Biochemist: The target is a prephenate/arogenate dehydrogenase domain-containing protein from Flavobacteriia, with this sequence: MPKIIQSIGMIIKIMDSKEHDRHIAYVSHLSHISSFMLGKTVMDKEDGEHAIYNMAGSGFESTVRLAKSSPEMWSSIFVENKKNIIESLDEYISNINNFKKLIEKSDQETLNNEMRRINGIKEILKGIK

The starting minibinder is: DLHKDPGVSEFRMDDRGFVYLAVKDEKKGKVAVAQGYLYKEKYRKILLNNFPRIVRILISLLQ

In silico complex, binder last:
């Protein structure tokens, strides 16, 4: 019976609902929010600087790709998984704030060390499908 | 709207063809997820044309 699903290239997983909602809040819901918010930040700045989009490259394009997502679909997702999403957002905001403080202090050594640790994401990405 | 089908908790297709379909059984606290990269239009059409059947298959896997 699952043959039709697998024949079109889909993978099937079964998991606990609470575990699913907790994890998807990080790897999908948070990534969409961060893309929406990055897009918003740049758009707000453009209101006063017309050349900002001319400086954009593939890195910006790839990071805001999800900001083109459906508002109707995503607003429903954000409300339905609210508690888990708020937890992921709080953690994300804290990480951004700490990184911002390192920049304010011009703490190049700590910035370098933090980015070296975050580069560990390479191993996680190897494990994705 | 496919998102409103009974049992479907989440259904997404992005602009690169990634599909994520989640079906929940609230009584059992389980979710069945079908996900994949459907970059050929014929596969996306097969998914949409067979959507109720695919949802029922996922529900049956939560037995």
């Amino acid at each position: 019976m699952p043959k039709i699903i697998q024949s079109i290239g889909m993978i099937i997983k079964i998991m606990d609902s609470k575990e699913h909602d907790r994890h998807i809040a990080y790897v999908s819901h948070l990534s969409h929010i961060s893309s929406f918010m990055l897009g918003k930040t740049v758009m707000d700045k453009e209101d006063g600087e017309h050349a900002i989009y001319n400086m954009a490259g593939s890195g910006f394009e790839s990071t805001v790709r999800l900001a083109k997502s459906s508002p109707e679909m995503w607003s429903s997702i954000f409300v339905e998984n609210k508690k888990n999403i708020i937890e992921s957002l709080d953690e994300y905001i804290s990480n951004i704030n700490n990184f911002k403080k390192l920049i304010e202090k011009s703490d190049q050594e700590t910035l370098n060390n933090e980015m070296r640790r975050i580069n560990g994401i390479k191993e996680i990405l190897k494990g994705i499908k | 709207d496919l998102h409103k089908d009974p049992g479907v908790s989440e259904f997404r297709m992005d602009d690169r063809g990634f599909v994520y379909l989640a079906v929940k059984d609230e009584k059992k606290g389980k979710v069945a997820v079908a996900q994949g990269y459907l970059y050929k239009e014929k596969y996306r059409k097969i998914l949409l044309n067979n959507f109720p059947r695919i949802v029922r298959i996922l529900i049956s896997l939560l037995q």

Structural biologist: Every structure and binding outcome here is predicted by computer, not measured.

Biochemist: Does the replacement Q35E in the binder do anything to binding at all?

Structural biologist: Not really, it's predicted to be neutral. Position 35, in the third strand, keeps its backbone hydrogen bond to target I11. Glutamate adds a salt bridge to target K13, but without evident benefit, so the parent stays.

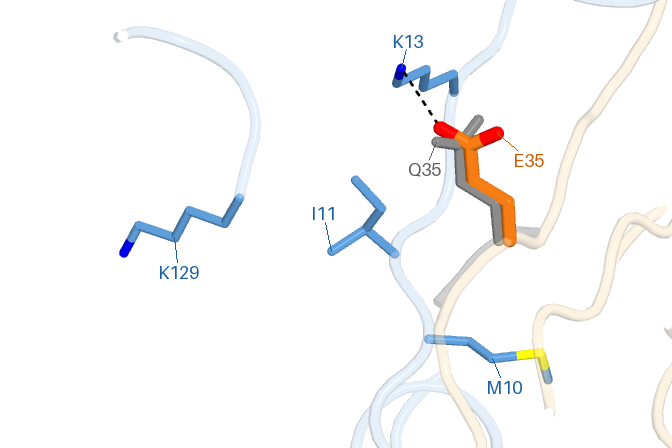
Binder Q35E near target I11 and K13, with the old side chain gray, the new one orange and target residues blue. Here and below, any dashes link polar atoms that lie close in one sampled model; the discussion ignores those that don't recur across predictions.

Biochemist: Summarise the binding consequence of the Y43N mutant.

Structural biologist: Predicted binding is unaltered, and we keep the parent. Tyrosine and asparagine both rest against target I8 from this helix position, so the ring appears dispensable.

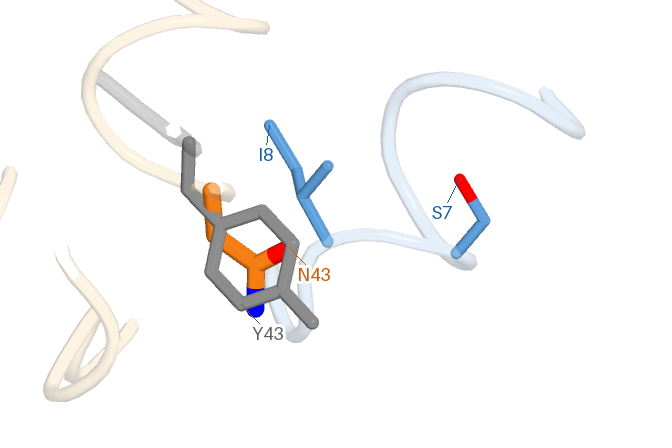
Binder Y43N beside target S7 and I8.

Biochemist: Tell me plainly whether V31W helps or harms.

Structural biologist: It harms predicted binding badly. Valine, in the third strand, pairs its backbone with target M15 and fits against target M15 and H20. With tryptophan, no reliable complex emerges. The large ring probably cannot fit where the strands meet.

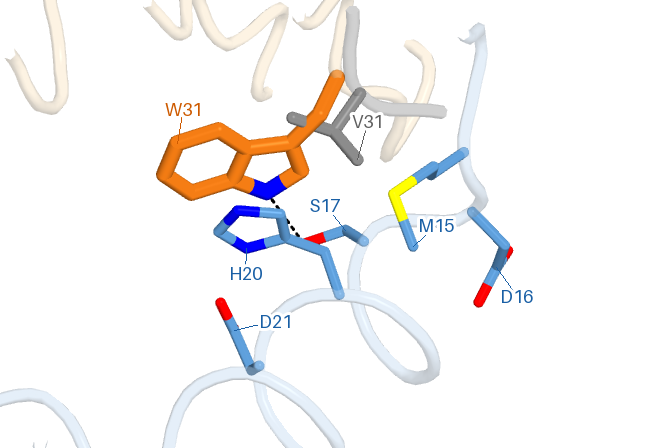
Binder V31W near target M15, S17 and H20.

Biochemist: R12Y, A34L, Y43K and L47F together: keep or toss?

Structural biologist: Predicted binding is about the same, so the parent stays. In the first strand, Y12 retains arginine's hydrogen bond to target S28 and contact with W74, trading target M73 for H32. L34 reaches target M10 and I12, K43 still meets target I8, and F47 remains peripheral. Binder L58 loses target I5. Gains and losses may cancel.

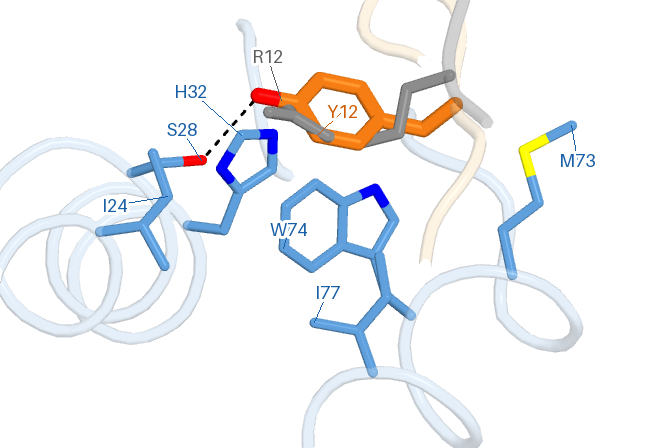
Binder R12Y among target S28, H32, M73 and W74.

Biochemist: Does R12Y alone do anything?

Structural biologist: Yes, it strengthens predicted binding, and this mutant becomes the parent. Tyrosine again bonds to target S28 and lies against H32 and W74, while binder E10 and K24 gain contact with target H29 and S17, respectively. An uncharged ring probably suits this aromatic patch better than arginine. The accompanying replacements apparently masked that benefit before.

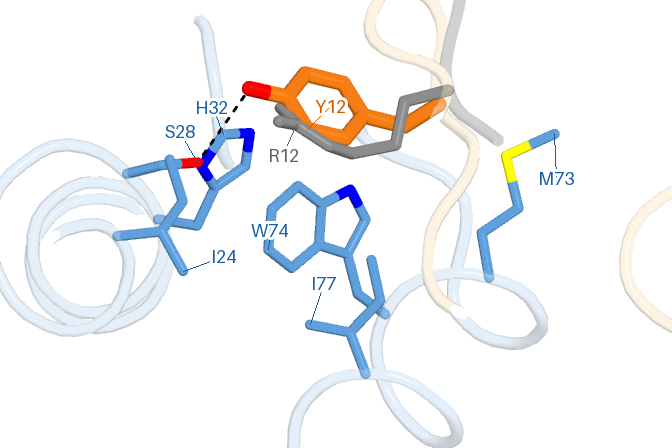
Binder R12Y with target S28, H32 and W74.

Biochemist: Summarise the consequence of E10N.

Structural biologist: Reduced binding is predicted. This first-strand residue still hydrogen-bonds to target H29 and touches I77, but no longer lies snugly against H29. Glutamate's extra length, or its charge, may matter.

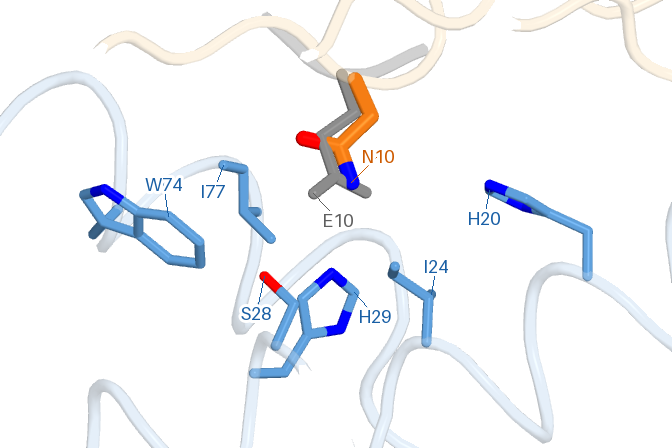
Binder E10N near target H29 and I77.

Biochemist: Does Y12F help or harm?

Structural biologist: Neither, really, in the prediction, so tyrosine stays. Phenylalanine loses the hydrogen bond to target S28 but keeps contact with H32 and W74. That suggests the ring matters more than the hydroxyl.

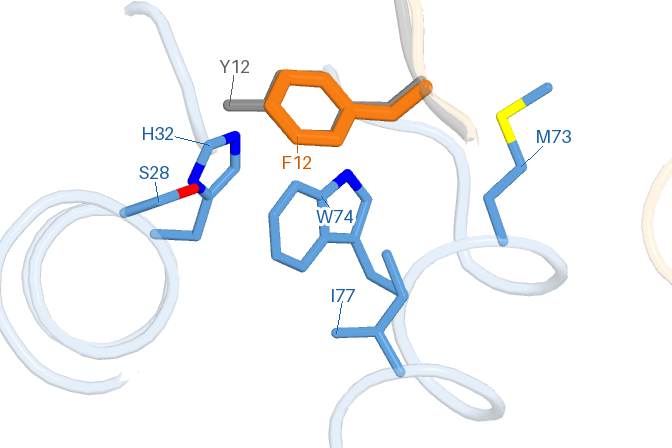
Binder Y12F near target S28, H32 and W74.

Biochemist: D14T: keep or toss?

Structural biologist: Toss; predicted binding worsens sharply. Aspartate in the first strand forms a salt bridge with target R65, whereas uncharged threonine only grazes target L66. Binder V31 also loses side-chain contact with target M15. The charge pair looks like an anchor.

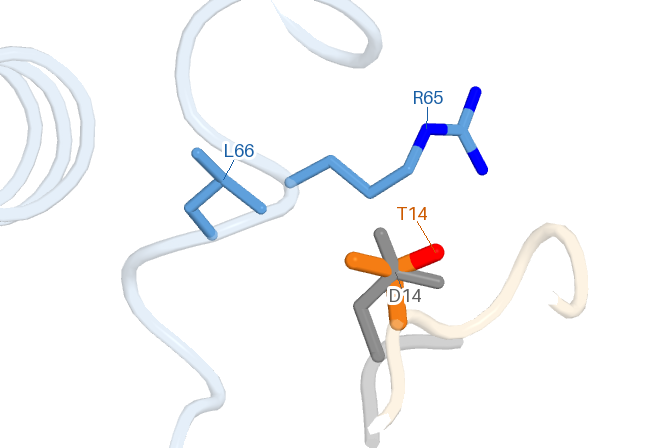
Binder D14T beside target R65 and L66.

Biochemist: Do Y12F, D15E, V31A and I46A together do anything?

Structural biologist: Yes, they greatly weaken predicted binding. F12 loses target H32 and W74. In the loop, E15 keeps the salt bridge to target R65 but drops K68. A31 preserves backbone pairing but loses packing against target M15 and S17, and A46 in the helix scarcely reaches target I8. Y12F was tolerated alone, but I cannot apportion the damage.

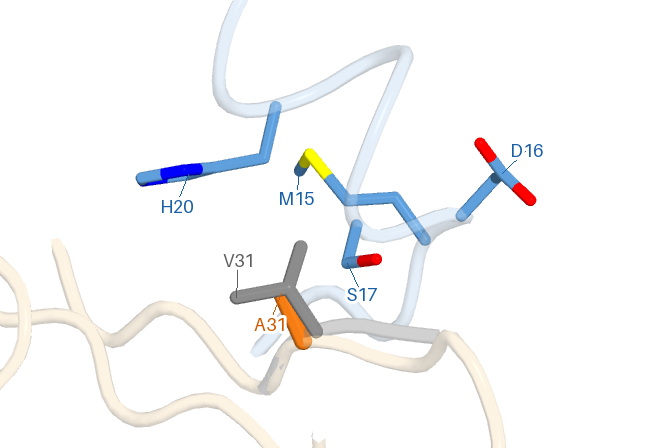
Binder V31A near target M15, S17 and H20.

Biochemist: Summarise the mutant with Y12F, V31L, V33T and L38E.

Structural biologist: Predicted binding is greatly reduced, with no dependable complex to inspect. In the parent, V31 and V33 pair with the target's strand at M15 and K13, and the loop residue L38 touches target M10. Crowding at 31, added polarity at 33 or a charge beside that methionine could each contribute.

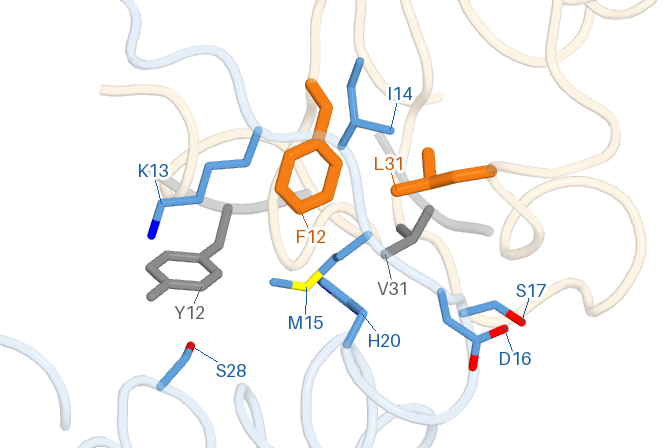
Binder V31L and Y12F with target K13, M15, H20 and S28.

Biochemist: Do F11Y, Y20Q, A34S and I57M help or harm?

Structural biologist: They harm predicted binding severely. In the second strand, Q20 gives up tyrosine's hydrogen bond to target H20 and its packing against I24. S34 exchanges contact with target M10 for a hydrogen bond to the I11 backbone. M57 adds target M1, and position 11 still just brushes target M73. Losing Y20 is a plausible cause, though it isn't isolated.

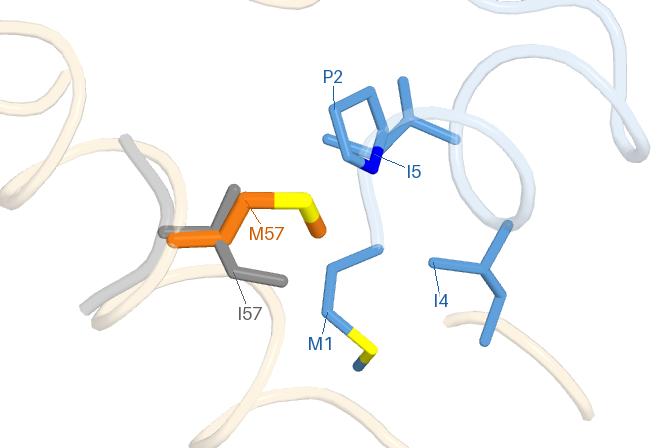
Binder I57M near target M1, P2 and I5.

Biochemist: L47F: keep or toss?

Structural biologist: Either; predicted binding is unaffected, and leucine stays. The larger ring extends from the helix to target I8 and M10, which leucine hardly reaches. But binder A34 loses target M10 and binder L58 loses target I12, so contact seems merely redistributed.

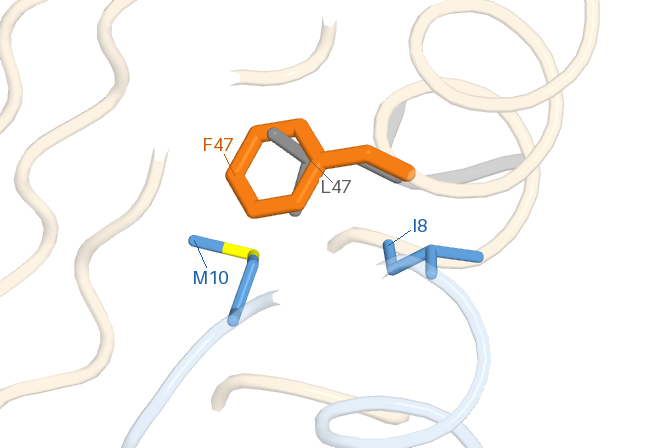
Binder L47F beside target I8 and M10.

Biochemist: Do E10H, R16S, A34M and L47A do anything?

Structural biologist: Yes, predicted binding falls steeply. H10 loses target H29 and lies against W74 and I77, while binder Y12 loses its bond to target S28. S16 removes a positive charge near target R65, but also most of that contact. M34 adds target I5, and A47 makes little contact. Losing H29 echoes E10N, though any of these replacements could contribute.

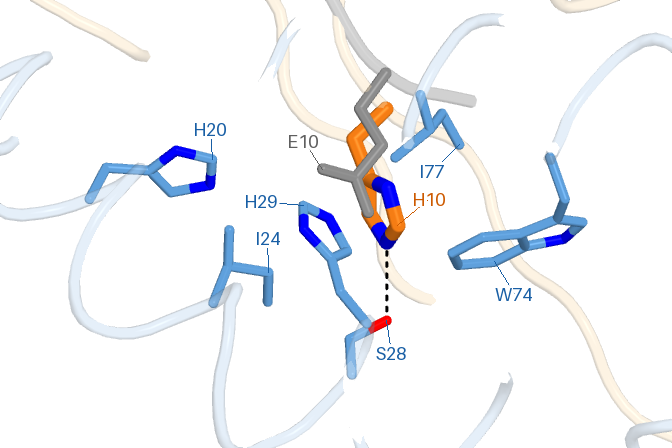
Binder E10H near target H29, W74 and I77.

Biochemist: Summarise Y12R, K40D, Y43N and L47F.

Structural biologist: The prediction is reduced binding. R12 keeps target S28 and W74 but loses H32, and binder E10 loses its packing against target H29. Position 40 has no lasting target contact either way, N43 still meets target I8, and F47 reaches I8 and M10. Y43N and L47F were each neutral alone, so undoing the helpful tyrosine is the likeliest cause.

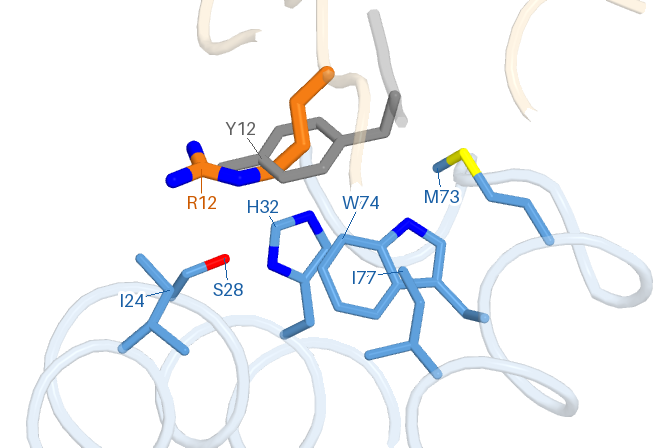
Binder Y12R near target S28, H32 and W74.

Biochemist: Do Y12W, Y20S, Q35V and I54W help or harm?

Structural biologist: They do heavy harm to predicted binding. W12 spreads to target L66 and M73, and W54 in the helix adds target I4, I8 and M10. However, W12 lacks the bond to target S28, S20 loses target H20 and I24, and V35 retains only backbone pairing with target I11. Binder D15 also loses its salt bridge to target R65. Extra hydrophobic bulk apparently does not compensate.

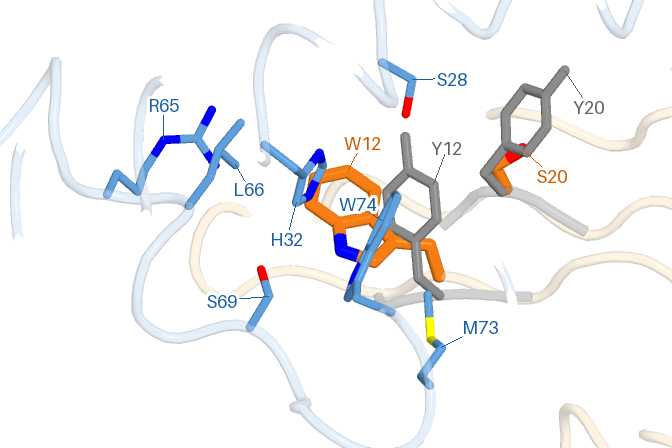
Binder Y12W and Y20S with target S28, H32, L66, M73 and W74.

Biochemist: D5V, V19T, G29T and Q35E: keep or toss?

Structural biologist: Keep; predicted binding improves, making this the new parent. E35 forms a salt bridge with target K13. T19 preserves contact with target M10, T29 preserves the backbone bond to target S17, and V5 makes no lasting target contact. Elsewhere, binder H3 reaches target S76, binder K28 bonds to target S17, and binder Y12 trades target H32 for I77. Q35E alone was neutral in the starting design, so no single replacement or contact clearly explains the gain.

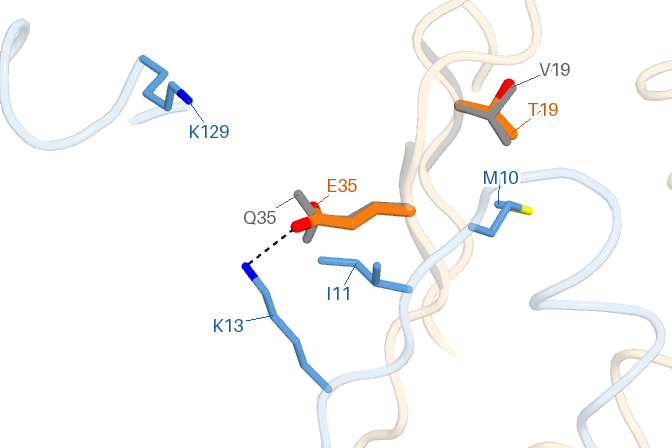
Binder Q35E and V19T near target M10, I11 and K13.

Biochemist: Do E10D, E35D, I57L and L61F do anything?

Structural biologist: Yes, they markedly weaken predicted binding. D10 keeps its hydrogen bond to target H29 but loses the packing, and D35 loses the salt bridge to target K13. Both acids may be too short. In the helix, L57 leaves target M1 and I5, although F61 adds target P2 and I14. Binder D15 also loses its salt bridge to target R65.

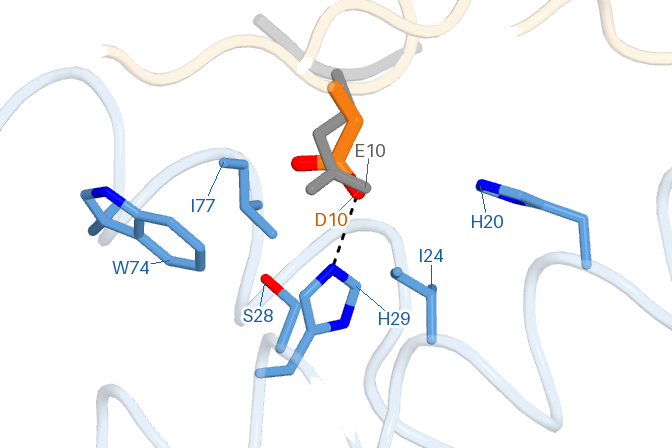
Binder E10D near target H29 and I77.

Biochemist: Summarise E10D, Y12H, E35L and Y37N.

Structural biologist: Reduced binding is predicted, so the parent stays. D10 again loses packing against target H29. The smaller, more polar H12 keeps target W74 but loses M73 and I77. L35 lies against target I11 and K13 without a salt bridge, and position 37 stays marginal. These losses may add up.

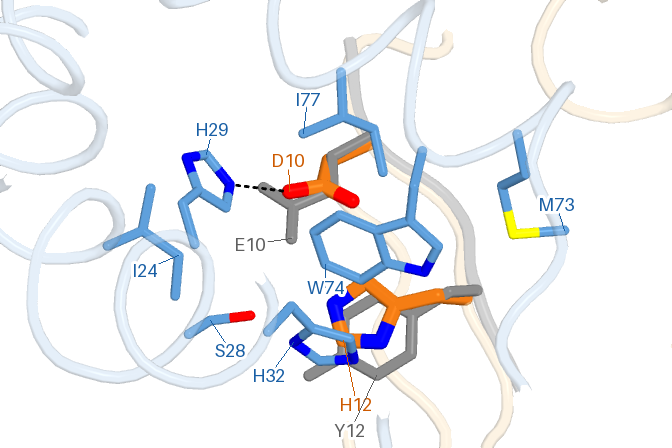
Binder E10D and Y12H near target H29, M73, W74 and I77.

Biochemist: Which design comes out best?

Structural biologist: The one carrying D5V, R12Y, V19T, G29T and Q35E. It has a confidently modelled interface and is predicted to bind far better than the start: DLHKVPGVSEFYMDDRGFTYLAVKDEKKTKVAVAEGYLYKEKYRKILLNNFPRIVRILISLLQ

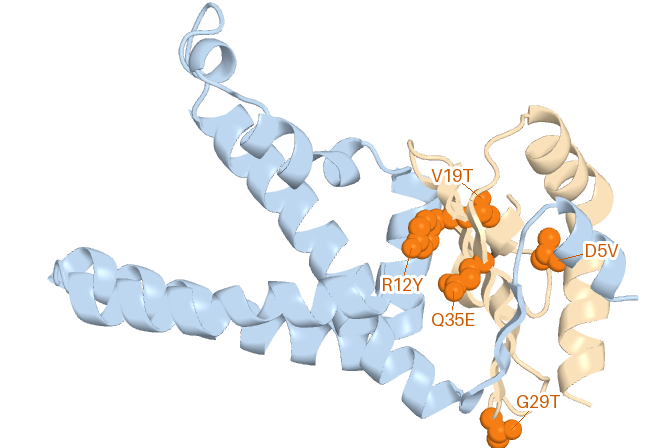
The final complex, with the target pale blue, the binder pale orange and side chains that differ from the start as orange spheres.

Biochemist: What does this target want from a binder?

Structural biologist: The predictions favor a strand whose positions 31, 33 and 35 pair with the backbone of target M15, K13 and I11, with a compact valine at 31. They favor tyrosine or phenylalanine at 12 against target W74, glutamate at 10 against target H29, and aspartate at 14 facing target R65.

Less certainly, they favor binder D15 bridging target R65 and K68, binder Y20 at target H20, and binder E35 near target K13. Hydrophobic helix residues at 46, 54, 57, 58, 61 and 62 cover target I4, I5, I8, I12 and I14, while 43 and 47 tolerate some change.

The predictions argue against a bulky residue at 31, removing the charge at 14, shortening the side chain at 10, and counting on extra hydrophobic contact to make up for lost polar interactions.